The starting design is an antibody Fv modelled against a tail terminator protein, with its heavy chain (HC) lying mainly across the target's strands and its light chain (LC) reaching a helix and nearby loops.

Target sequence: MSYTTDIVEGLAELLDEQGLGTYGPPDEPYPSDGTAIVIGFMPAAPDPVICLTPYPVEDTGGTDAITAVQVRMRAGRDPRKVYALADAVLSLLHGREHFRLRGVPVALMWRQSEAQLGLDSTGRMEMSANYYARTTRPGPNAYE

Starting design: VH: EVTLKESGPALVKPTQTLTLTCTFSGFSLSTDGNIVGWIRQPPGKALEWLANIWWNDVKVYNPSLKNRLTISKDTSKNQVVLTMTNMDPVDTATYYCARYRMGKDAVWGQGTMVTVSS VL: DIQMTQSPSSLSASVGDRVTITCLASEDIFRALAWYQQKPGKAPKLLIYAASILESGVPSRFSGSGSGTDYTLTISSLQPEDFATYYCQQLWSFPFTFGGGTKVEIK

This is the structural model for those sequences.
């Protein structure tokens, strides 16, 4: 399994384990009565969603890397609910040390930035939070 | 309406440095989720991604070209600049810039042809 | 790097034909896939993003499907303006690699 996939699915599993939503198998329907944790793209339903999208920040040629995950959030038309969801994610992830995402060692995770993205086409408030993870990345060109 | 336009020299000699500018309108690169990238297409060949720059100044390069590429932005001028060193005739291509939104669409410029020859 | 294998590399078809083009990714790309149409001398035009979502203004005869590693672009009834080269691009993991292209020619 690739480094990027391990980080993003590992993060989805951690959020699920900690009660912030449900991460289901591919090709299964999203939960009808809770927060859906998804990878890549925001679905039309349910209203509460945590969407995870990874991107690289820094690869130094060694095994030490910084990978970002954008956490995009929605929680229906009451914006207080998405603020609460963002705070719950912050409480779980910001400053978290020495853990693993599907076997990838993460020394530290932190929220690098946050933005209110405004209303979507159906009047639901969206937010993003960009979390950086300092990780150990195995690779063919790595030294150390 | 989002538009992007590439500008730079049409002819470059081998070993020279190519500088390309993408000038855009209809969006700000300071807005969360906006990404500007460079792609090239040699004549008759497939598209090849070169580099991206994010709204938060994260920069990512194609690993096969990373030592030759530098990308930067000037958000006040709505410009993104790509510099590519040590040009070679195999780098002859049409160069495009594009705006991506994370997890969504892309809009491309019209492209600029760059020929590398003696 | 995620390799995108696009097939066929070319095909000949008549107006009204149903055309199917495939892209295989070397690993899961979580439906982060775009399809582009390119005519000679023009920039690529986005048709479909997120594997299946039609870009605004794109005719409904275009559709995209797939998940995991296997993705398909379908043109249900080919029109004269659809003769072009088509590319897929994965937008999951850097570098954002493209398929080799499929040239659709008039029969």
């Amino acid at each position: 399994m690739s480094y990027t996939t391990d980080i993003v699915e590992g993060l989805a599993e951690l959020l699920d384990e900690q009660g912030l939503g449900t991460y289901g198998p591919p090709d299964e329907p999203y939960p009808s009565d809770g927060t859906a944790i998804v990878i890549g793209f925001m679905p039309a339903a349910p209203d509460p969603v945590i969407c995870l999208t990874p991107y690289p920040v820094e690869d130094t040629g060694g095994t030490d890397a910084i990978t970002a995950v954008q956490v995009r959030m929605r929680a229906g038309r009451d914006p207080r609910k998405v603020y609460a969801l963002a705070d719950a994610v912050l409480s779980l992830l910001h400053g978290r040390e020495h853990f693993r995402l599907r076997g990838v060692p993460v020394a530290l995770m932190w929220r690098q930035s946050e933005a209110q993205l405004g209303l979507d086409s159906t009047g639901r408030m969206e937010m993003s939070a960009n979390y950086y993870a300092r990780t150990t990345r195995p690779g063919p060109n790595a030294y150390e | 309406e989002v538009t992007l336009k590439e500008s730079g020299p049409a002819l470059v000699k081998p070993t020279q440095t190519l500088t390309l500018t993408c000038t855009f309108s209809g969006f700000s690169l300071s807005t969360d989720g906006n990404i500007v990238g460079w792609i090239r297409q040699p004549p008759g060949k497939a598209l090849e991604w070169l580099a991206n720059i994010w709204w938060n100044d994260v920069k990512v390069y194609n690993p096969s070209l990373k030592n030759r590429l530098t990308i930067s932005k000037d958000t006040s001028k709505n410009q993104v600049v790509l510099t590519m060193t040590n040009m070679d005739p195999v780098d002859t291509a049409t160069y495009y810039c594009a705006r991506y939104r994370m997890g969504k669409d892309a809009v491309w410029g019209q492209g600029t042809m760059v020929t590398v020859s003696s | 790097d995620i390799q995108m294998t696009q097939s066929p590399s070319s095909l000949s078809a008549s107006v009204g034909d149903r055309v199917t083009i495939t892209c295989l990714a070397s690993e899961d790309i979580f439906r982060a896939l775009a399809w582009y149409q390119q005519k000679p001398g023009k920039a690529p035009k986005l048709l479909i993003y997120a594997a299946s979502i039609l870009e605004s203004g794109v005719p409904s005869r275009f559709s995209g499907s797939g998940s995991g590693t296997d993705y398909t672009l379908t043109i249900s009834s080919l029109q004269p303006e659809d003769f072009a080269t088509y590319y897929c691009q994965q937008l999951w993991s850097f570098p954002f690699t493209f398929g080799g292209g499929t040239k659709v020619e008039i029969k």

The structures and binding outcomes described here are all computational predictions, and none has been measured. Residues are numbered sequentially along each chain, without an antibody numbering scheme.

HC D32, in CDR-H1, hydrogen-bonds to target Q70, S128 and N130. CDR-H2 gathers around target Y55 and P56, while HC M102 extends from CDR-H3 onto target T53, Y55 and Q70. LC F30 and LC W92 lie against the target's helix and its I39, and LC A32 and LC A50 meet target F41. Each round makes one swap in the parent, meaning the best design so far.

Round 1 makes the swap LC A32L in CDR-L1, and the variant comes out ahead in the prediction. The alanine rests against target F41, whereas the leucine settles on the neighbouring G40. Glycine has no side chain to cover its backbone, so a longer aliphatic group may fill space there that alanine leaves empty. This variant becomes the parent.

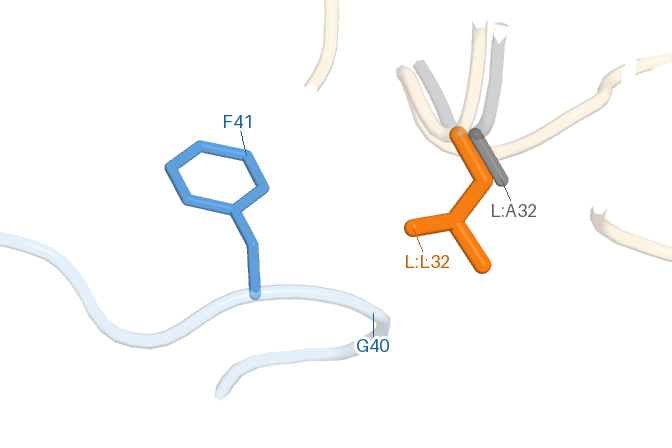
LC A32L beside target G40 and F41, with the old side chain in gray, the new one in orange and target residues in blue. Dashes in these pictures mark polar contacts in a single prediction; only those that persist from model to model count as bonds in the text.

In round 2, HC K104Y in CDR-H3 finishes about level with the parent in the prediction. The lysine holds its positive charge close to that of target R72. Tyrosine removes this pairing, lies against target M42 and R72, and hydrogen-bonds to target E126. The chemistry looks more agreeable, so the contacts do not explain the lack of a gain. The parent keeps its lysine.

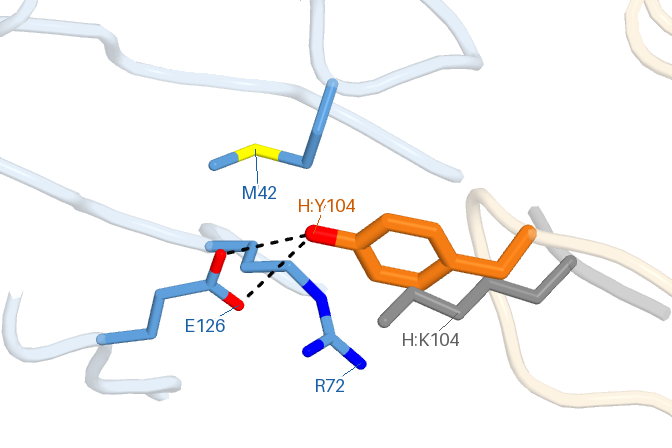
HC K104Y with target M42, R72 and E126.

Round 3 tries LC R31K in CDR-L1, and the prediction is essentially unchanged. Arginine leans on target F41, while lysine keeps the charge but finds no consistent partner on the target. The arginine's contact therefore seems to contribute little. The swap is not carried forward.

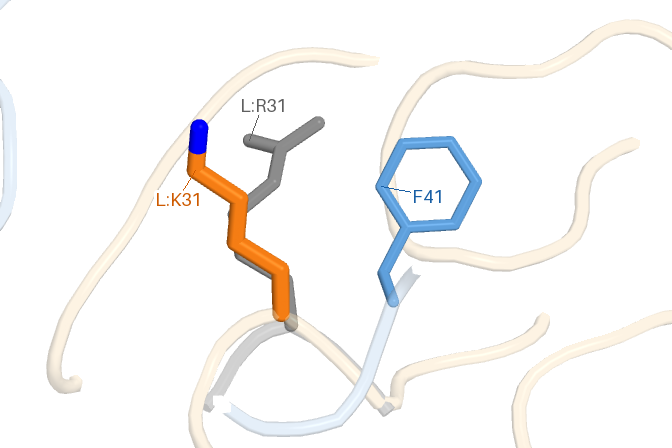
LC R31K with target F41.

HC V58R, the CDR-H2 swap of round 4, comes out far behind in the prediction. Valine sits against the ring of target Y55, but with arginine the Fv cannot be placed reliably, so no new contacts can be described. A long, charged side chain is probably hard to accommodate beside this largely nonpolar stretch of the target. The parent stands.

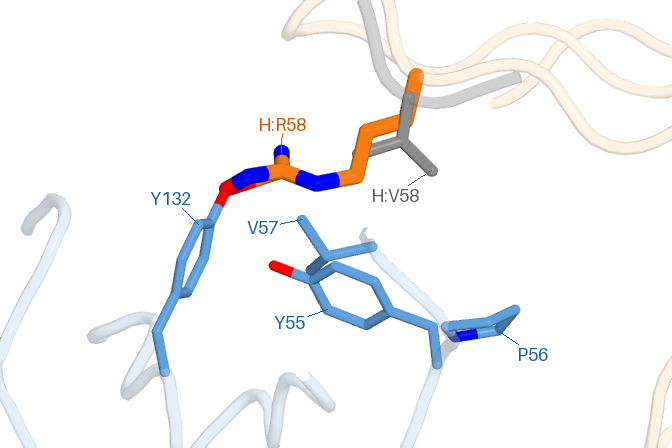
HC V58R with target Y55, P56, V57 and Y132.

Round 5 introduces HC W55K, also in CDR-H2, and the variant falls well behind in the prediction. In the parent, the tryptophan spans target Y55 and N130, whereas the lysine variant has no dependable modelled position. An indole offers a broad, rigid face to both an aromatic ring and an amide. A flexible chain ending in a charge is likely a poor substitute, and the tryptophan stays.

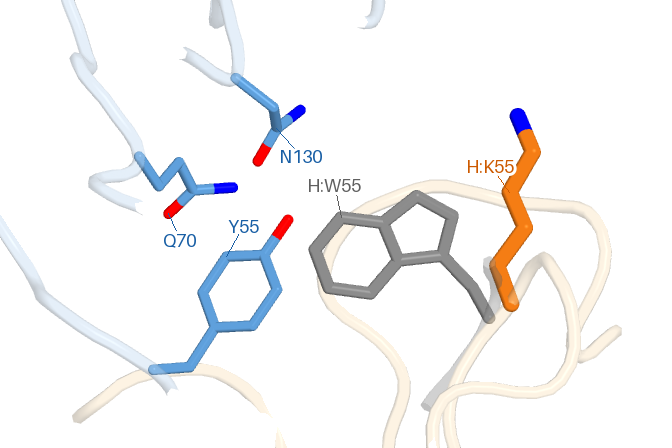
HC W55K, laid onto the parent's pose, with target Y55, Q70 and N130.

With HC D32L in round 6, the design lands far behind the parent in the prediction. The CDR-H1 aspartate hydrogen-bonds to Q70, S128 and N130 on the target's strands and also touches target A115. With leucine, the arrangement of the complex becomes uncertain. Leucine branches much as aspartate does, but its side chain cannot accept hydrogen bonds, which suggests that these polar target groups need a polar partner. The swap is dropped.

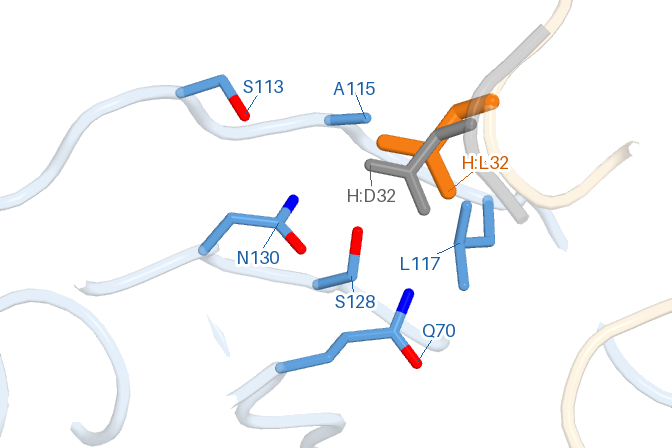
HC D32L, superimposed on the parent's pose, with target Q70, S113, A115, L117, S128 and N130.

Round 7 makes LC L32Y in CDR-L1, which comes out behind by a wide margin in the prediction. Leucine fits against target G40, while the tyrosine variant yields no trustworthy placement. Read alongside round 1, this points to a limited space that leucine fills better than alanine, but where a rigid ring with a polar tip may not fit. Leucine is retained.

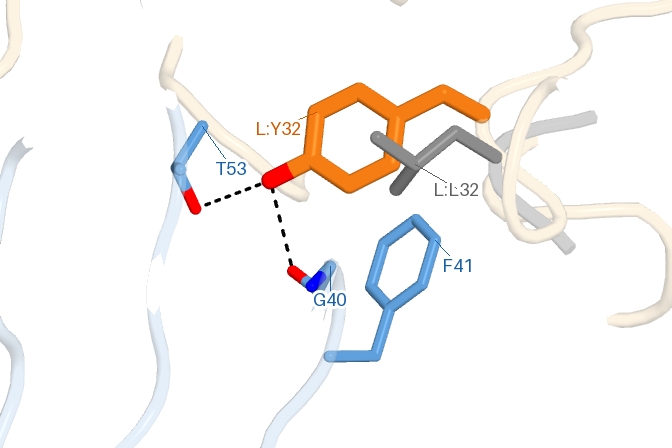
LC L32Y with target G40, F41 and T53.

In round 8, the prediction puts HC G103F far behind the parent. This CDR-H3 glycine only grazes target G40 and F41, and once it becomes phenylalanine the way the partners meet is unresolved. The ring may crowd the target, or the CDR may depend on backbone angles that glycine adopts most easily. The parent is unchanged.

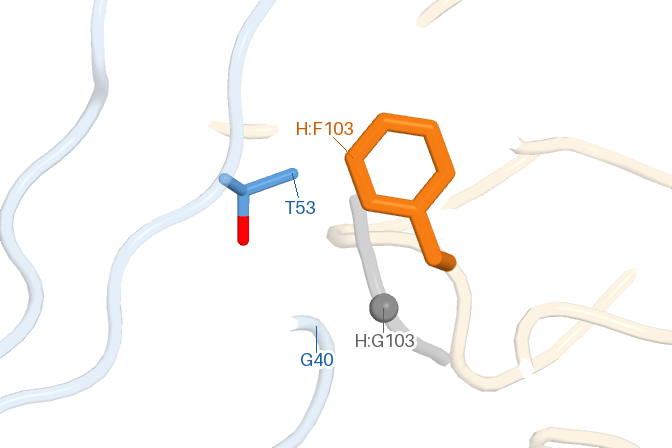
HC G103F, laid onto the parent's pose, with target G40 and T53.

Round 9 tests HC V60D in CDR-H2, and the variant trails far behind in the prediction. Valine makes only light contact with target P56 in the parent, yet the aspartate variant cannot be positioned with any certainty. A carboxylate beside the nonpolar proline ring could lose water without gaining a partner, although so slight a contact hardly accounts for the size of the loss. Valine remains.

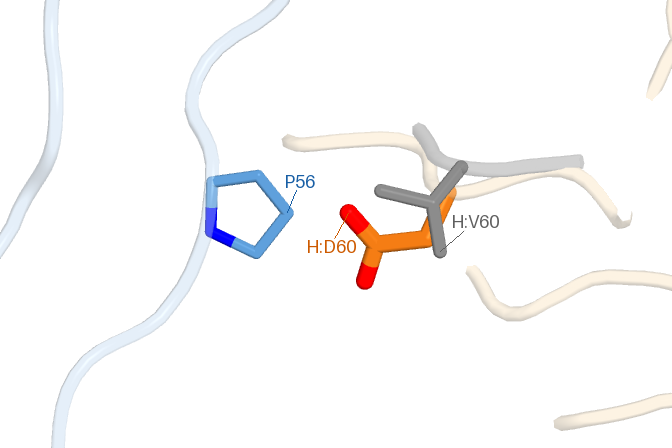
HC V60D, overlaid on the parent's pose, with target P56.

The swap in round 10 is HC D32S in CDR-H1, and it comes out a long way behind in the prediction. No reliable interface emerges to replace the aspartate's bonds with target Q70, S128 and N130. Serine can form hydrogen bonds, but it is shorter and uncharged, and its hydroxyl probably cannot bridge what a carboxylate does. Polarity alone appears insufficient, and the swap is set aside.

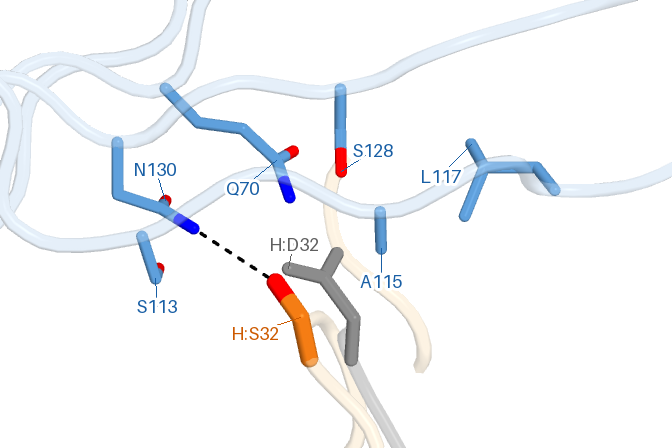
HC D32S with target Q70, S113, A115, L117, S128 and N130.

Round 11 brings HC G103A to CDR-H3, leaving the design far behind in the prediction. Where glycine skims target G40 and F41, alanine gives no settled placement of the Fv. Since a methyl group fares poorly just as the ring of round 8 does, the likely requirement is glycine itself, whether for close approach or for backbone freedom. The parent keeps it.

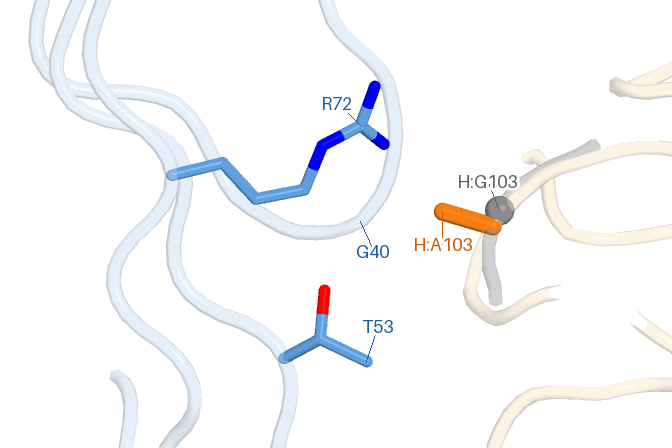
HC G103A with target G40, T53 and R72.

In round 12, LC W92H in CDR-L3 comes out far behind in the prediction. The tryptophan covers a mostly hydrophobic patch formed by target T4 and V8 on the helix and I39 and P54 on the strands. The histidine variant's position is too uncertain for contacts to be assigned. Histidine is aromatic but smaller and more polar, and it presumably cannot cover the same surface. The swap is discarded.

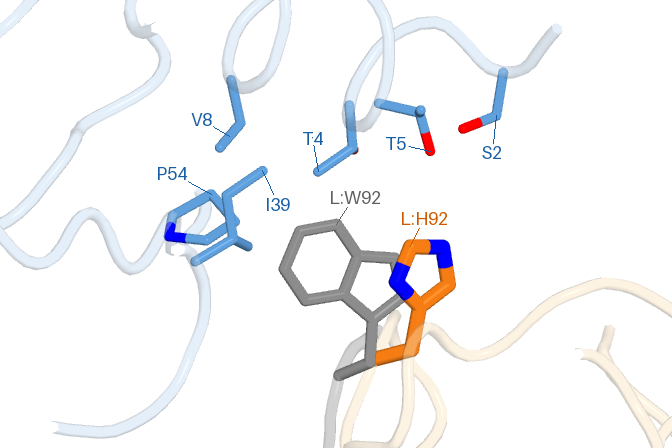
LC W92H, laid onto the parent's pose, with target S2, T4, T5, V8, I39 and P54.

Round 13 makes HC D32A in CDR-H1, and the prediction places it well behind the parent. Alanine removes the carboxylate that engages target Q70, S128 and N130, and the modelled complex is again unreliable. Because leucine, serine and alanine all lose heavily despite their different sizes and polarities, the missing carboxylate is the simplest common explanation. Aspartate stays in the parent.

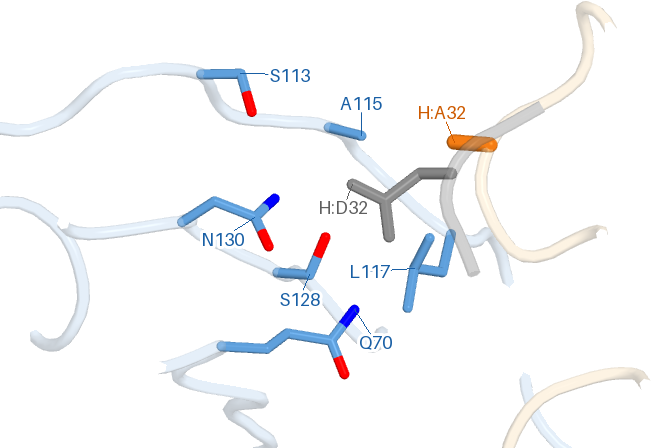
HC D32A, superimposed on the parent's pose, with target Q70, S113, A115, L117, S128 and N130.

LC P95S, made in CDR-L3 in round 14, comes out ahead in the prediction. Neither proline nor serine keeps a consistent contact with the target, and the differences appear elsewhere. HC W54 and HC V58 gain packing against target P56, as does LC F94 against target P54. Meanwhile, HC N56 loses its hydrogen bond to target Y55, and the backbone of HC M102 loses its bond to target R72. Releasing the proline's constraint may let CDR-L3 and the adjacent CDR-H2 settle more closely around the target's prolines, outweighing the lost bonds. This variant becomes the parent.

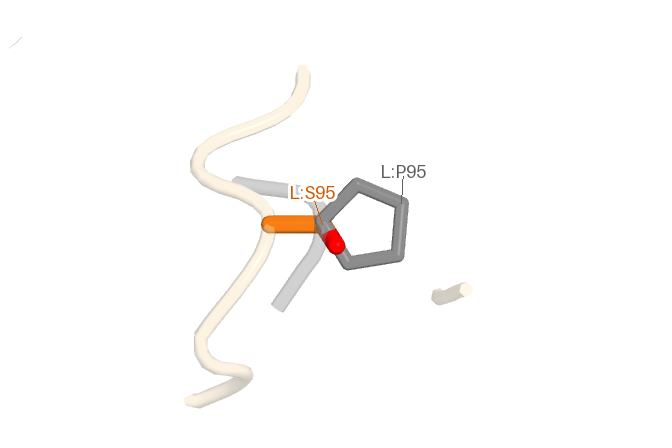
LC P95S, with no target residue near enough to be drawn.

Round 15 applies HC V58G to CDR-H2 of this new parent, and the design moves ahead in the prediction. Valine presses on target P56 and V57, whereas glycine only brushes P56. Reduced contact does not in itself explain a gain. Removing the branched side chain may relieve crowding or let the CDR bend so that its other residues sit better, a reading consistent with the large loss for arginine in round 4. The swap is kept.

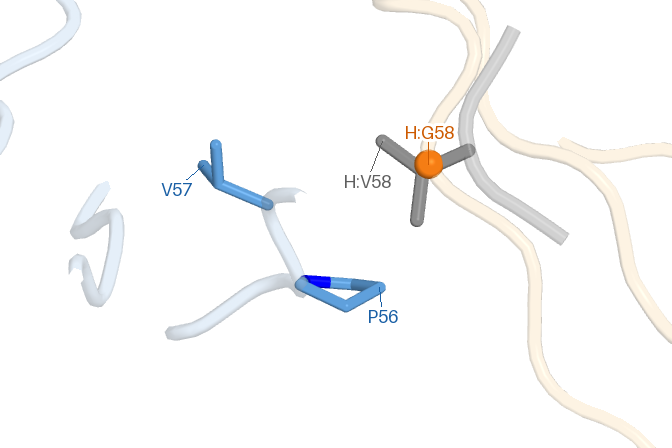
HC V58G with target P56 and V57.

The best design of the series combines LC A32L, LC P95S and HC V58G. It comes out far ahead of the starting design in the prediction, and its interface is modelled with confidence.

Final design: VH: EVTLKESGPALVKPTQTLTLTCTFSGFSLSTDGNIVGWIRQPPGKALEWLANIWWNDGKVYNPSLKNRLTISKDTSKNQVVLTMTNMDPVDTATYYCARYRMGKDAVWGQGTMVTVSS VL: DIQMTQSPSSLSASVGDRVTITCLASEDIFRLLAWYQQKPGKAPKLLIYAASILESGVPSRFSGSGSGTDYTLTISSLQPEDFATYYCQQLWSFSFTFGGGTKVEIK

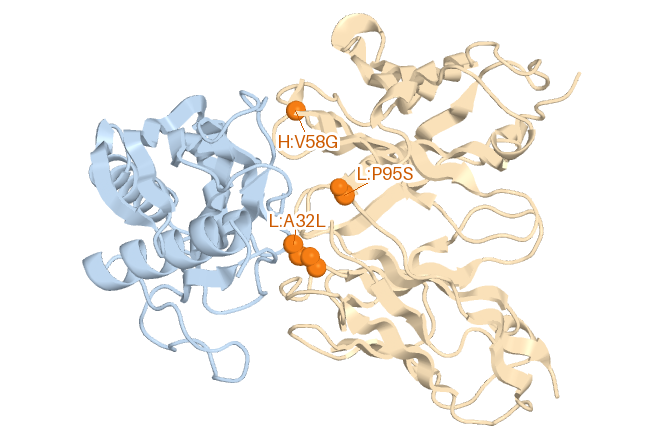
The whole final complex, with the target in pale blue, the binder in pale orange and the side chains that differ from the start as orange spheres.

Against this target, the predictions favor a specific polar anchor alongside broad nonpolar packing. The anchor is the aspartate at HC 32, facing target Q70, S128 and N130. Large aromatic side chains are favored at HC 55, against target Y55, and at LC 92, over target V8, I39 and P54. HC W54, HC N56, HC M102 and LC F94 also gather along target T53 to P56, LC F30 meets the helix, and LC A50 and LC I53 meet target F41, although no swap tests these residues.

Around that core, the predictions favor careful control of size and flexibility: leucine at LC 32 over target G40, valine at HC 60 beside target P56, glycine at HC 58 and HC 103, and serine over proline at LC 95. They are indifferent to the swaps tried at HC 104 and LC 31. They weigh against removing the anchoring carboxylate, replacing HC W55 or LC W92 with smaller and more polar residues, placing tyrosine at LC 32, adding a side chain at HC 103, or bringing charged CDR-H2 side chains up to target Y55 and P56.